Researcher: The site on this CoA-binding domain-containing protein sets a greasy patch of proline, methionine and phenylalanine among acidic and basic side chains. How does an antibody Fv cover the patch while satisfying the charges around it?

The target sequence is: MSILVNKFSKIIVQGFTGKEGSFHSKKMISYGTPIIGGVTPGKGGKTHLGKPVFNTVEEAVKKLNANVSIIFVPPMFAYDAIIESIDSGIKIIVCITEGIPISDMLKIKNYINFKKK

The starting Fv is: VH: DVQLQESGPSLVKPSQTLSLTCSVTGDVHKIHSVSWIRKFPGNRLEYMGYVNYKGRTRYNPSLKSRISITRDTSKNQYYLDLNSVTTEDTATYYCANLELEYWGQGTLVTVSA VL: DIVLTQSPATLSVTPGNSVSLSCRASQSLSYYLHWYQQKSHESPRLLIKYADERESGIPSRFRGRGRGTRFRLSINSVETEDFGMYFCQQLQQFPATFGGGTKLEIK

Predicted starting complex, target first:
Amino acid sequence: MSILVNKFSKIIVQGFTGKEGSFHSKKMISYGTPIIGGVTPGKGGKTHLGKPVFNTVEEAVKKLNANVSIIFVPPMFAYDAIIESIDSGIKIIVCITEGIPISDMLKIKNYINFKKK
Amino acid sequence: DVQLQESGPSLVKPSQTLSLTCSVTGDVHKIHSVSWIRKFPGNRLEYMGYVNYKGRTRYNPSLKSRISITRDTSKNQYYLDLNSVTTEDTATYYCANLELEYWGQGTLVTVSA
Amino acid sequence: DIVLTQSPATLSVTPGNSVSLSCRASQSLSYYLHWYQQKSHESPRLLIKYADERESGIPSRFRGRGRGTRFRLSINSVETEDFGMYFCQQLQQFPATFGGGTKLEIK
Repeated sequence: MSILVNKFSKIIVQGFTGKEGSFHSKKMISYGTPIIGGVTPGKGGKTHLGKPVFNTVEEAVKKLNANVSIIFVPPMFAYDAIIESIDSGIKIIVCITEGIPISDMLKIKNYINFKKK
Repeated sequence: DVQLQESGPSLVKPSQTLSLTCSVTGDVHKIHSVSWIRKFPGNRLEYMGYVNYKGRTRYNPSLKSRISITRDTSKNQYYLDLNSVTTEDTATYYCANLELEYWGQGTLVTVSA
Repeated sequence: DIVLTQSPATLSVTPGNSVSLSCRASQSLSYYLHWYQQKSHESPRLLIKYADERESGIPSRFRGRGRGTRFRLSINSVETEDFGMYFCQQLQQFPATFGGGTKLEIK
């Protein structure tokens, strides 16, 4: 799968301080995946797994020049997390969250078509 | 620490619009998105919707045509409007952060002629 | 909408005894379920996140477990401050939904 993500990617994790975000980020960092920070609203300014935490994707893009986002937020919030990354200029979004409603994925697809030129 | 507090009228007549304000004080940087929840008599809780840090909203479909959630980021205030109320909208209304970790004290709103 | 069914509706217990509260979902939540306590005239208080993670400041006598459609909240050695309402809440699908609650009361 890693054709789109490589050692030069600048990767942030949305849902970084959550249970799944922490577990998988720790493993990815140990593997050498270039996780440079994370996003958990309300926890900006903290450090987690040795990486800076931001309140928003926009902040992470501005401060770290992030270009890839990995989504570990609960399914209920995955739609907004994906839209936030698109709006912040993230180039590649890897959605790990299971069980996202099909209707939300269709809305995301339509939003992407609306935004592209 | 962060505090959320609901304010608004405690009595609203049927067919009118219920308007509430959520004011955030203290560590306001901890709150980027606000949810509204209500508790009916009989202890039933209903999630109404939210507004996120970019102003995007999602509403419970049961309320979609009647509900509006807005914000004023310069005042750290969030607003709930519920149109065309009936006595079935009598409830205690809470604001909370999106993750439902920090809750306001709640305000009872009675809809009565 | 995902329906959460809590049982029993009322649970009478003598302080010092242990109890278990049930929450069942109409479809799989994986582990995306929270537990709240609400005492009279207070706001809901988050106890357990993501089925089994105690929120900061919550006593260790509270324990959540479950995955999929069946979840339980256990309270070991119930204390007098534990009486009140308990709600489960799902985060699998918008809108969030809550169970009907279990009232924990003194026997």

Modeller: All the structures and binding effects here come from computation, with nothing measured. H: and L: mark the antibody's heavy and light chains, each numbered sequentially, and residues without a prefix belong to the target. Each trial is compared with the baseline, the best design so far.

Researcher: The first trial pairs H:His29Ser in CDR-H1 with H:Glu101Asp in CDR-H3. The histidine grazes Asn55, and the glutamate has no lasting target contact.

Modeller: Predicted binding is about the same, so the baseline stays. Neither new residue holds a contact, and there was probably little to lose.

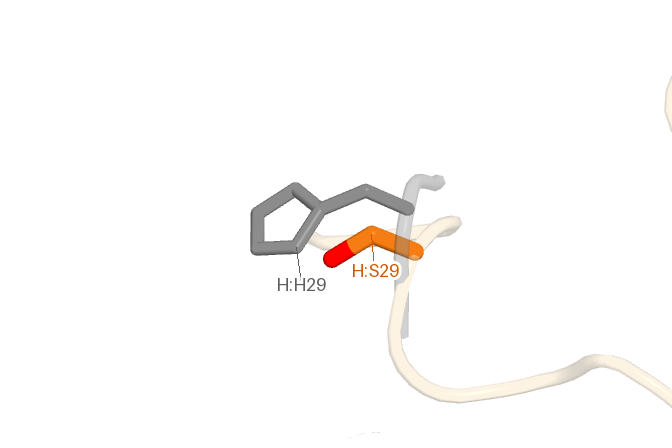
H:His29Ser, with no target residue near enough to draw; close-ups show the old side chain in gray, the new one in orange and target residues in blue. Here and below, any dashes link polar atoms that lie close in one sampled model; only those that persist from model to model count as bonds in the text.

Researcher: What about H:Arg56His in CDR-H2? The arginine lies against Ile83 and forms a salt bridge with Asp87.

Modeller: Computed binding holds level, and the mutation is not kept. Histidine touches Ile83 and Tyr111 and hydrogen-bonds to Asp87, so another polar partner can apparently stand in for the salt bridge.

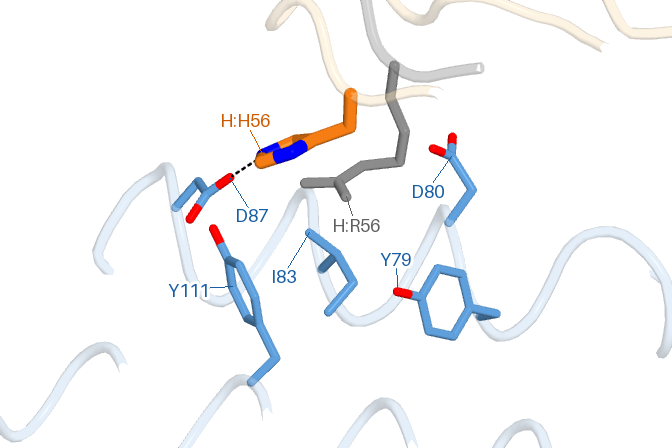
H:Arg56His with Ile83, Asp87 and Tyr111.

Researcher: Next come H:Tyr50Phe in CDR-H2 and L:Tyr31Leu in CDR-L1. The tyrosines touch and hydrogen-bond to Asp80 and Glu20, respectively.

Modeller: The pair scores level with the baseline in the predictions and is set aside. Phenylalanine still rests against Asp80, while leucine only brushes Lys19. H:Asn52 picks up a hydrogen bond to Asp80, perhaps compensating for the missing hydroxyl.

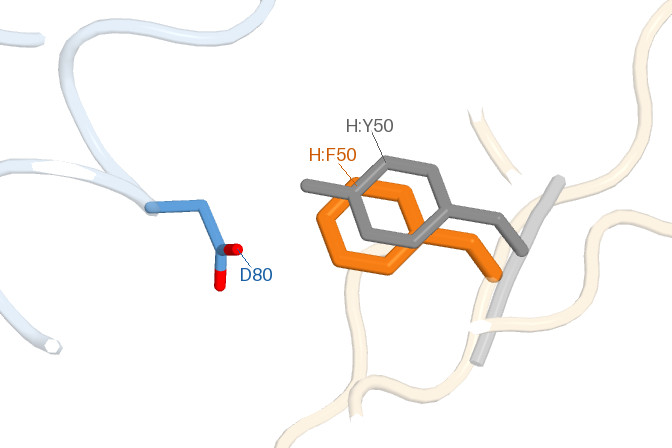
H:Tyr50Phe beside Asp80.

Researcher: And H:Tyr50Asn alone, removing the ring that lies against Asp80?

Modeller: Predicted binding hardly moves, leaving the baseline in place. Asparagine scarcely reaches Asp80, but H:Arg56 gains contact with Tyr111 and H:Arg58 with Tyr79. The tyrosine seems dispensable in this setting.

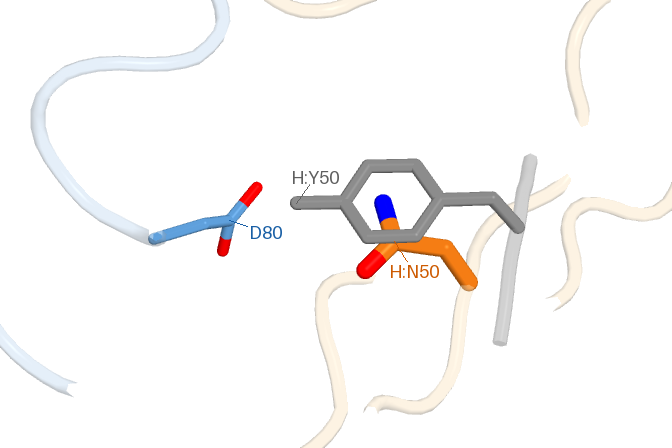
H:Tyr50Asn beside Asp80.

Researcher: Now H:His32Pro in CDR-H1 accompanies H:Tyr50Phe. The histidine rests against Asn55, and the tyrosine bonds to Asp80.

Modeller: Predicted binding is stronger, and both mutations enter the baseline. Proline nestles against Pro41 and Thr56, and phenylalanine stays against Asp80. H:Asn52 hydrogen-bonds to Asp80, and H:Tyr53 reaches Glu58 and bonds to its backbone. A compact, rigid proline may seat the heavy-chain loops more closely, though this trial cannot divide the credit.

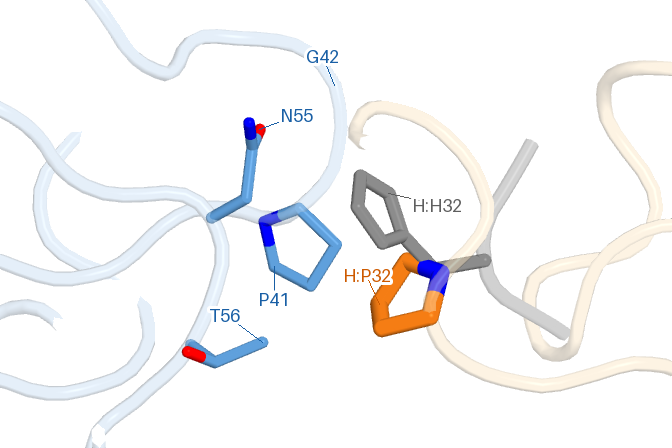
H:His32Pro with Pro41, Gly42, Asn55 and Thr56.

Researcher: Take H:Pro32His with H:Arg56Tyr. The proline meets Pro41 and Thr56. In this baseline the arginine touches Ile83, pairs with Asp87 and hydrogen-bonds to Tyr111.

Modeller: Computed binding goes down sharply, so both are dropped. Histidine touches Asn55 and Thr56, while tyrosine keeps only Ile83. H:Tyr53 loses Glu58, and H:His29 loses a backbone hydrogen bond involving Asn55. Either the altered loop fit or the loss of a partner for Asp87 could be responsible.

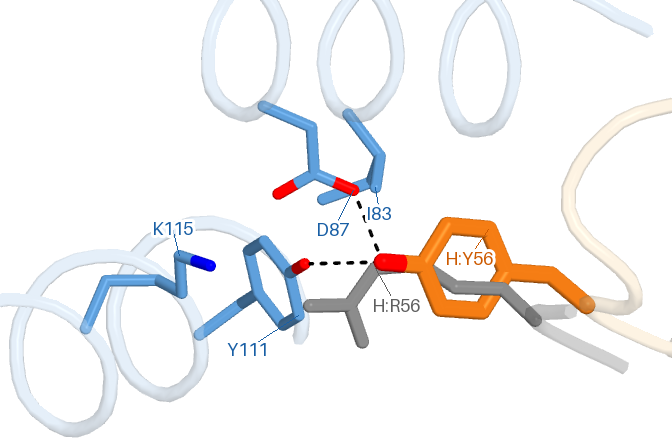
H:Arg56Tyr with Ile83, Asp87, Tyr111 and Lys115.

Researcher: How does H:Arg56Ile fare with L:Tyr32Val? The arginine spans Ile83, Asp87 and Tyr111, and the CDR-L1 tyrosine covers Pro74 and Pro75.

Modeller: That design is predicted to bind far worse and is discarded. It has no reliably modelled placement, so I cannot describe new contacts. Isoleucine cannot bond to Asp87, and valine offers the prolines less surface, but those explanations remain guesses.

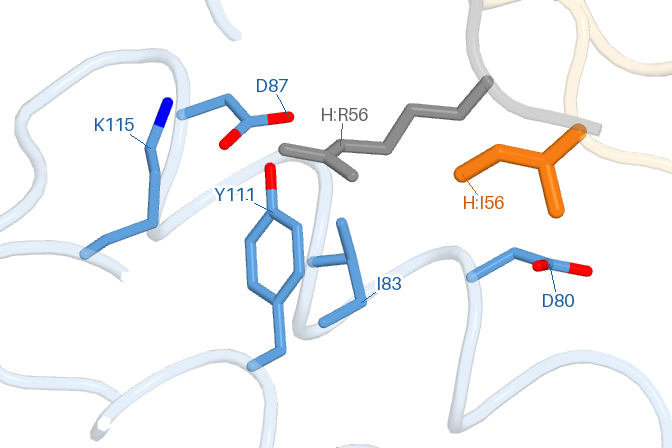
H:Arg56Ile with Ile83, Asp87 and Tyr111.

Researcher: Consider H:Arg58Asn in CDR-H2 with H:Leu98Arg in CDR-H3. The existing arginine touches Tyr79 and pairs with Asp104, close to the like charge of Lys107. The leucine contacts Phe77.

Modeller: Predicted binding is essentially unchanged, and so is the baseline. Asparagine makes no stable contact, while the new arginine keeps Phe77 and adds a salt bridge to Asp80. The light chain also loses some contact with Met76 and Phe77. Gains and losses may cancel.

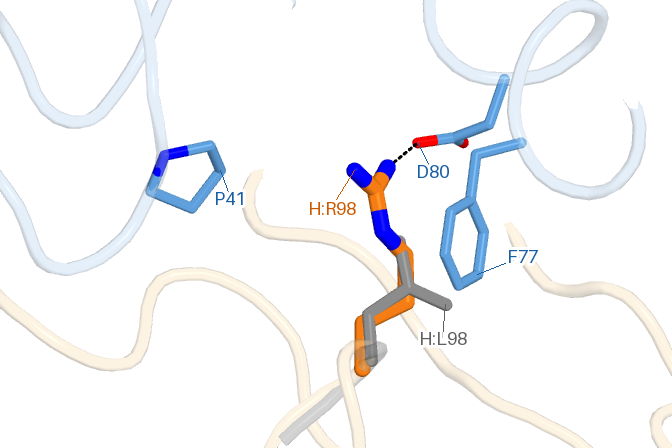
H:Leu98Arg with Pro41, Phe77 and Asp80.

Researcher: What of L:Tyr50Leu in CDR-L2 with L:Gln92Thr in CDR-L3? The tyrosine lies against Pro74. The glutamine touches Pro75, hydrogen-bonds to the Gly99 backbone and shares a backbone-to-backbone bond with Met76.

Modeller: Computed binding stays about even, and neither is adopted. Leucine just skims Pro74, and threonine retains only the Met76 bond. That bond needs no particular side chain, which may explain the tolerance.

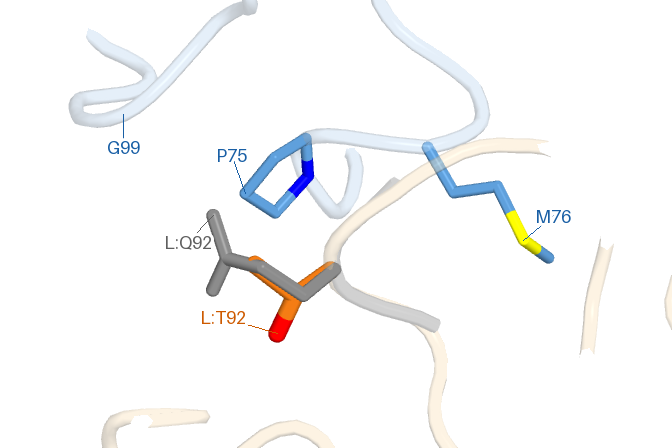
L:Gln92Thr with Pro75, Met76 and Gly99.

Researcher: Next is L:Leu91Phe in CDR-L3. The leucine contacts Phe77, and its backbone bonds to that of Met76.

Modeller: The model scores it below the baseline, which stands. Phenylalanine meets Pro74 but gives up both of leucine's contacts. The ring is probably too bulky to let the backbones pair.

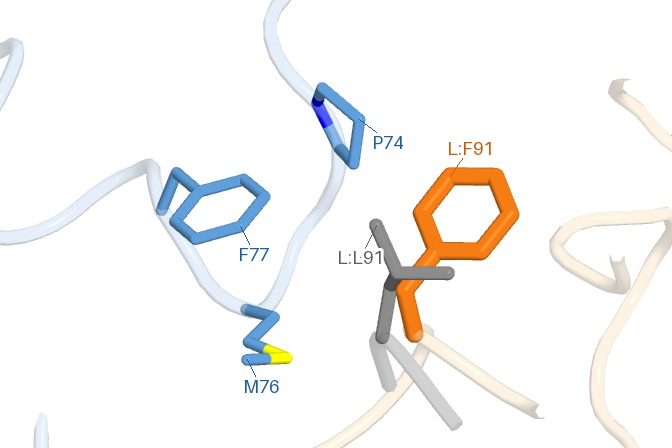
L:Leu91Phe with Pro74, Met76 and Phe77.

Researcher: And H:Pro32Asp by itself, replacing the proline against Pro41 and Thr56?

Modeller: Predicted binding is much weaker, so proline stays. Aspartate makes only glancing contact with Pro41, Gly42 and Asn55. Neighbouring H:His29 and H:Lys30 lose their holds on Asn55 and Gly42. A carboxylate finds no positive partner here, and the loop may also miss proline's rigidity.

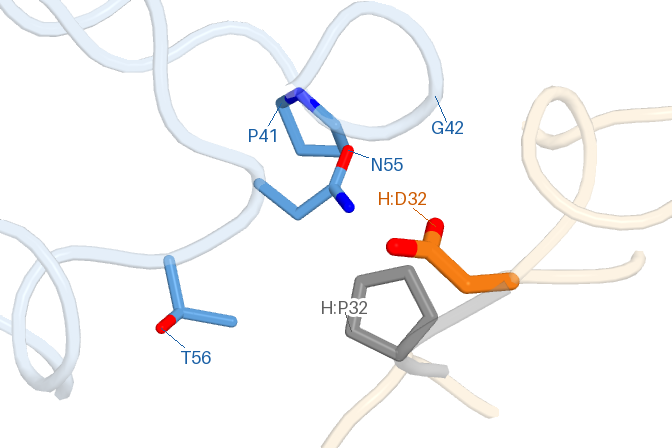
H:Pro32Asp with Pro41, Gly42, Asn55 and Thr56.

Researcher: Then there is H:Asn52Leu in CDR-H2 with L:Gln92Glu. The asparagine hydrogen-bonds to Asp80, and the glutamine engages Pro75, Met76 and the Gly99 backbone.

Modeller: Together they score far below the baseline in the predictions and are rejected. Leucine touches Asp80 without bonding, and H:Arg56 loses its bonds to Asp87 and Tyr111. Glutamate keeps Pro75 and Met76 but loses Gly99. Threonine lost that bond too without an evident penalty, so I suspect either leucine covering an acid or the added negative charge near Glu98.

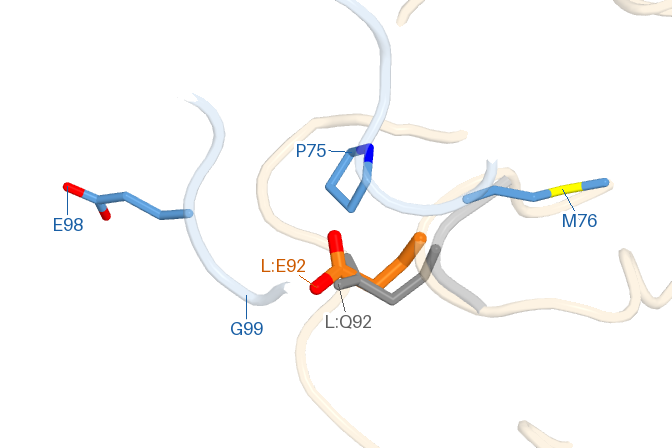
L:Gln92Glu with Pro75, Met76, Glu98 and Gly99.

Researcher: What happens with L:Glu53Tyr in CDR-L2? The glutamate lies along Lys19 and forms a salt bridge with it.

Modeller: Computed binding goes down steeply, and the glutamate is retained. Tyrosine finds no lasting contact. Lys19 likely favors a negative partner here, which a neutral ring cannot supply.

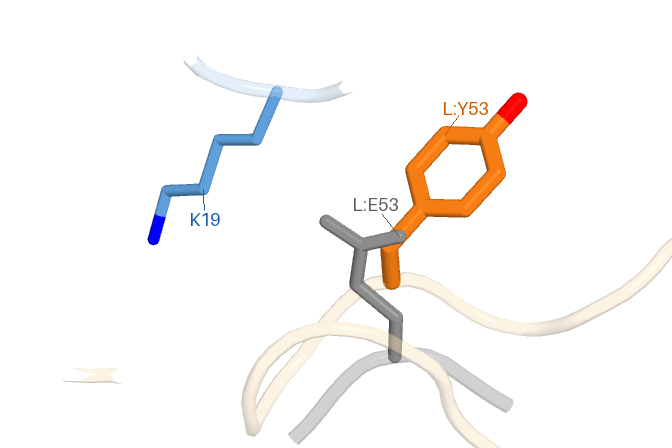
L:Glu53Tyr beside Lys19.

Researcher: How about H:Leu98Lys alone, at the leucine touching Phe77?

Modeller: This one is predicted to bind better and becomes the baseline. Lysine keeps the Phe77 contact and adds a salt bridge to Asp80. Its hydrocarbon stem plausibly does leucine's job while its tip reaches the acid. Arginine made the same contacts, but its accompanying mutation may have masked a benefit.

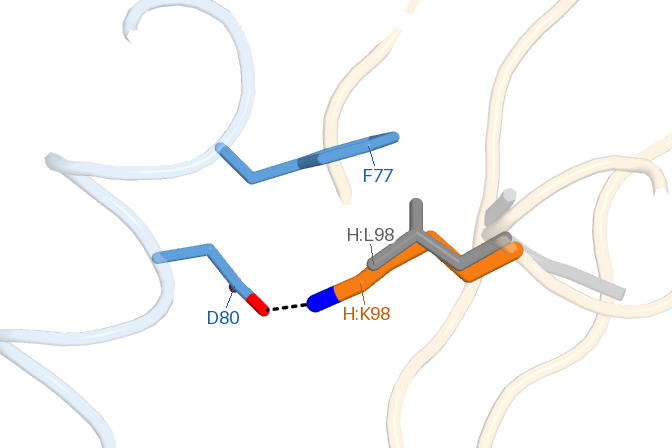
H:Leu98Lys with Phe77 and Asp80.

Researcher: Now H:Tyr53Gln in CDR-H2 comes with L:Ala96Tyr in CDR-L3. The tyrosine lies across Thr56, Glu58 and Glu84, hydrogen-bonding to Glu84. The alanine touches Met76.

Modeller: Predicted binding is far weaker, and neither is carried forward. Glutamine hardly reaches Thr56. The new tyrosine contacts Met76 and bonds to its backbone, but the antibody shifts and CDR-H1 loses contact with Gly42, Asn55 and Thr56. Losing a broad ring, crowding Met76, or both could account for that.

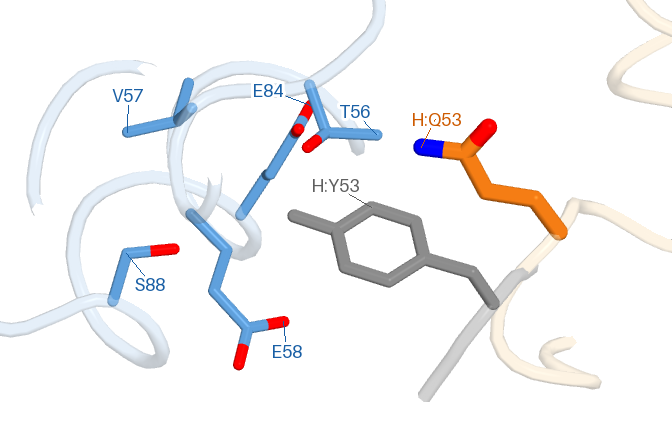
H:Tyr53Gln with Thr56, Glu58 and Glu84.

Researcher: What about H:His29Ser with L:Phe94Trp in CDR-L3? The histidine has a backbone hydrogen bond involving Asn55, and the phenylalanine rests against Met76.

Modeller: Computed binding goes up, and the baseline takes both. Serine preserves the Asn55 bond, and tryptophan stays against Met76. H:Phe50 now meets Phe77 and L:Leu91 closes against Met76, though L:Gln92 loses Gly99. The larger ring may improve the fit around the nonpolar patch, but neither mutation is tested alone.

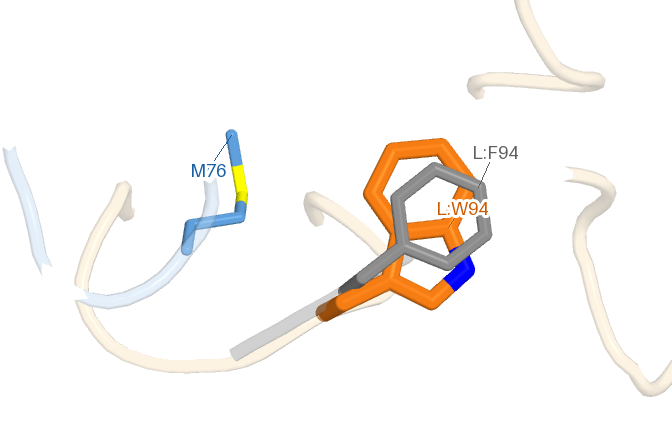
L:Phe94Trp beside Met76.

Researcher: And H:Ser29Arg with L:Ala96His? The serine holds that Asn55 bond, and the alanine sits against Met76.

Modeller: The design is predicted to bind much worse, so the baseline holds. Arginine keeps the bond and adds a salt bridge to Glu59, while histidine touches Met76 and Phe77. However, H:Phe50 loses Phe77 and H:Arg58 loses Tyr79. Both enlargements of L:Ala96 accompany large predicted losses, suggesting limited room, although each comes with another mutation.

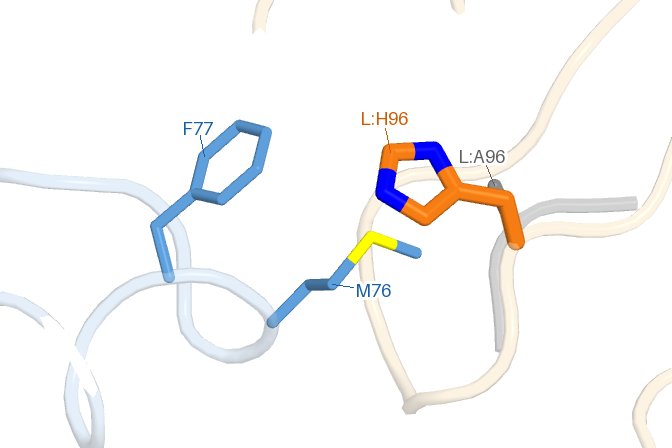
L:Ala96His with Met76 and Phe77.

Researcher: Which design comes out best overall?

Modeller: The one carrying H:His29Ser, H:His32Pro, H:Tyr50Phe, H:Leu98Lys and L:Phe94Trp. Its predicted binding is far stronger than the starting design's, and its interface is modelled with confidence.

Its sequence is: VH: DVQLQESGPSLVKPSQTLSLTCSVTGDVSKIPSVSWIRKFPGNRLEYMGFVNYKGRTRYNPSLKSRISITRDTSKNQYYLDLNSVTTEDTATYYCANKELEYWGQGTLVTVSA VL: DIVLTQSPATLSVTPGNSVSLSCRASQSLSYYLHWYQQKSHESPRLLIKYADERESGIPSRFRGRGRGTRFRLSINSVETEDFGMYFCQQLQQWPATFGGGTKLEIK

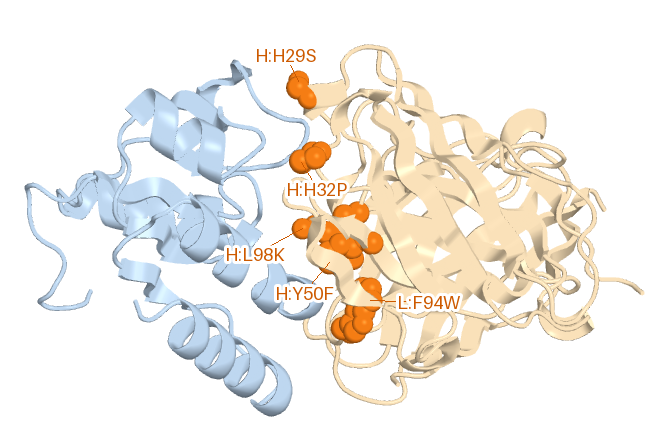
The whole final complex, with the target in pale blue, the binder in pale orange and side chains that differ from the start as orange spheres.

Researcher: So what does this target want from a binder?

Modeller: The predictions favor a close nonpolar fit around Pro74, Pro75, Met76 and Phe77. In the final model, L:Tyr32 covers the prolines, L:Trp94 and the small L:Ala96 meet Met76, and L:Leu91 and L:Gln92 pair with the Met76 backbone. Nearby, compact H:Pro32 suits Pro41 and Thr56, and H:Tyr53 spans Thr56, Glu58 and Glu84.

Around that patch, they favor matched charges and hydrogen bonds. A long cation, H:Lys98, serves both Phe77 and Asp80, with H:Asn52 also bonding to Asp80. Asp87 appears to want a polar partner such as arginine or histidine at H:56, and Lys19 an acid at L:53.

They argue against an aromatic ring at L:91, aspartate at H:32 and replacing the acid at L:53 with tyrosine. More tentatively, since the evidence comes from paired mutations, avoid bulk at L:96, loss of the rings at H:53 and L:32, and hydrophobic replacements at H:52 and H:56.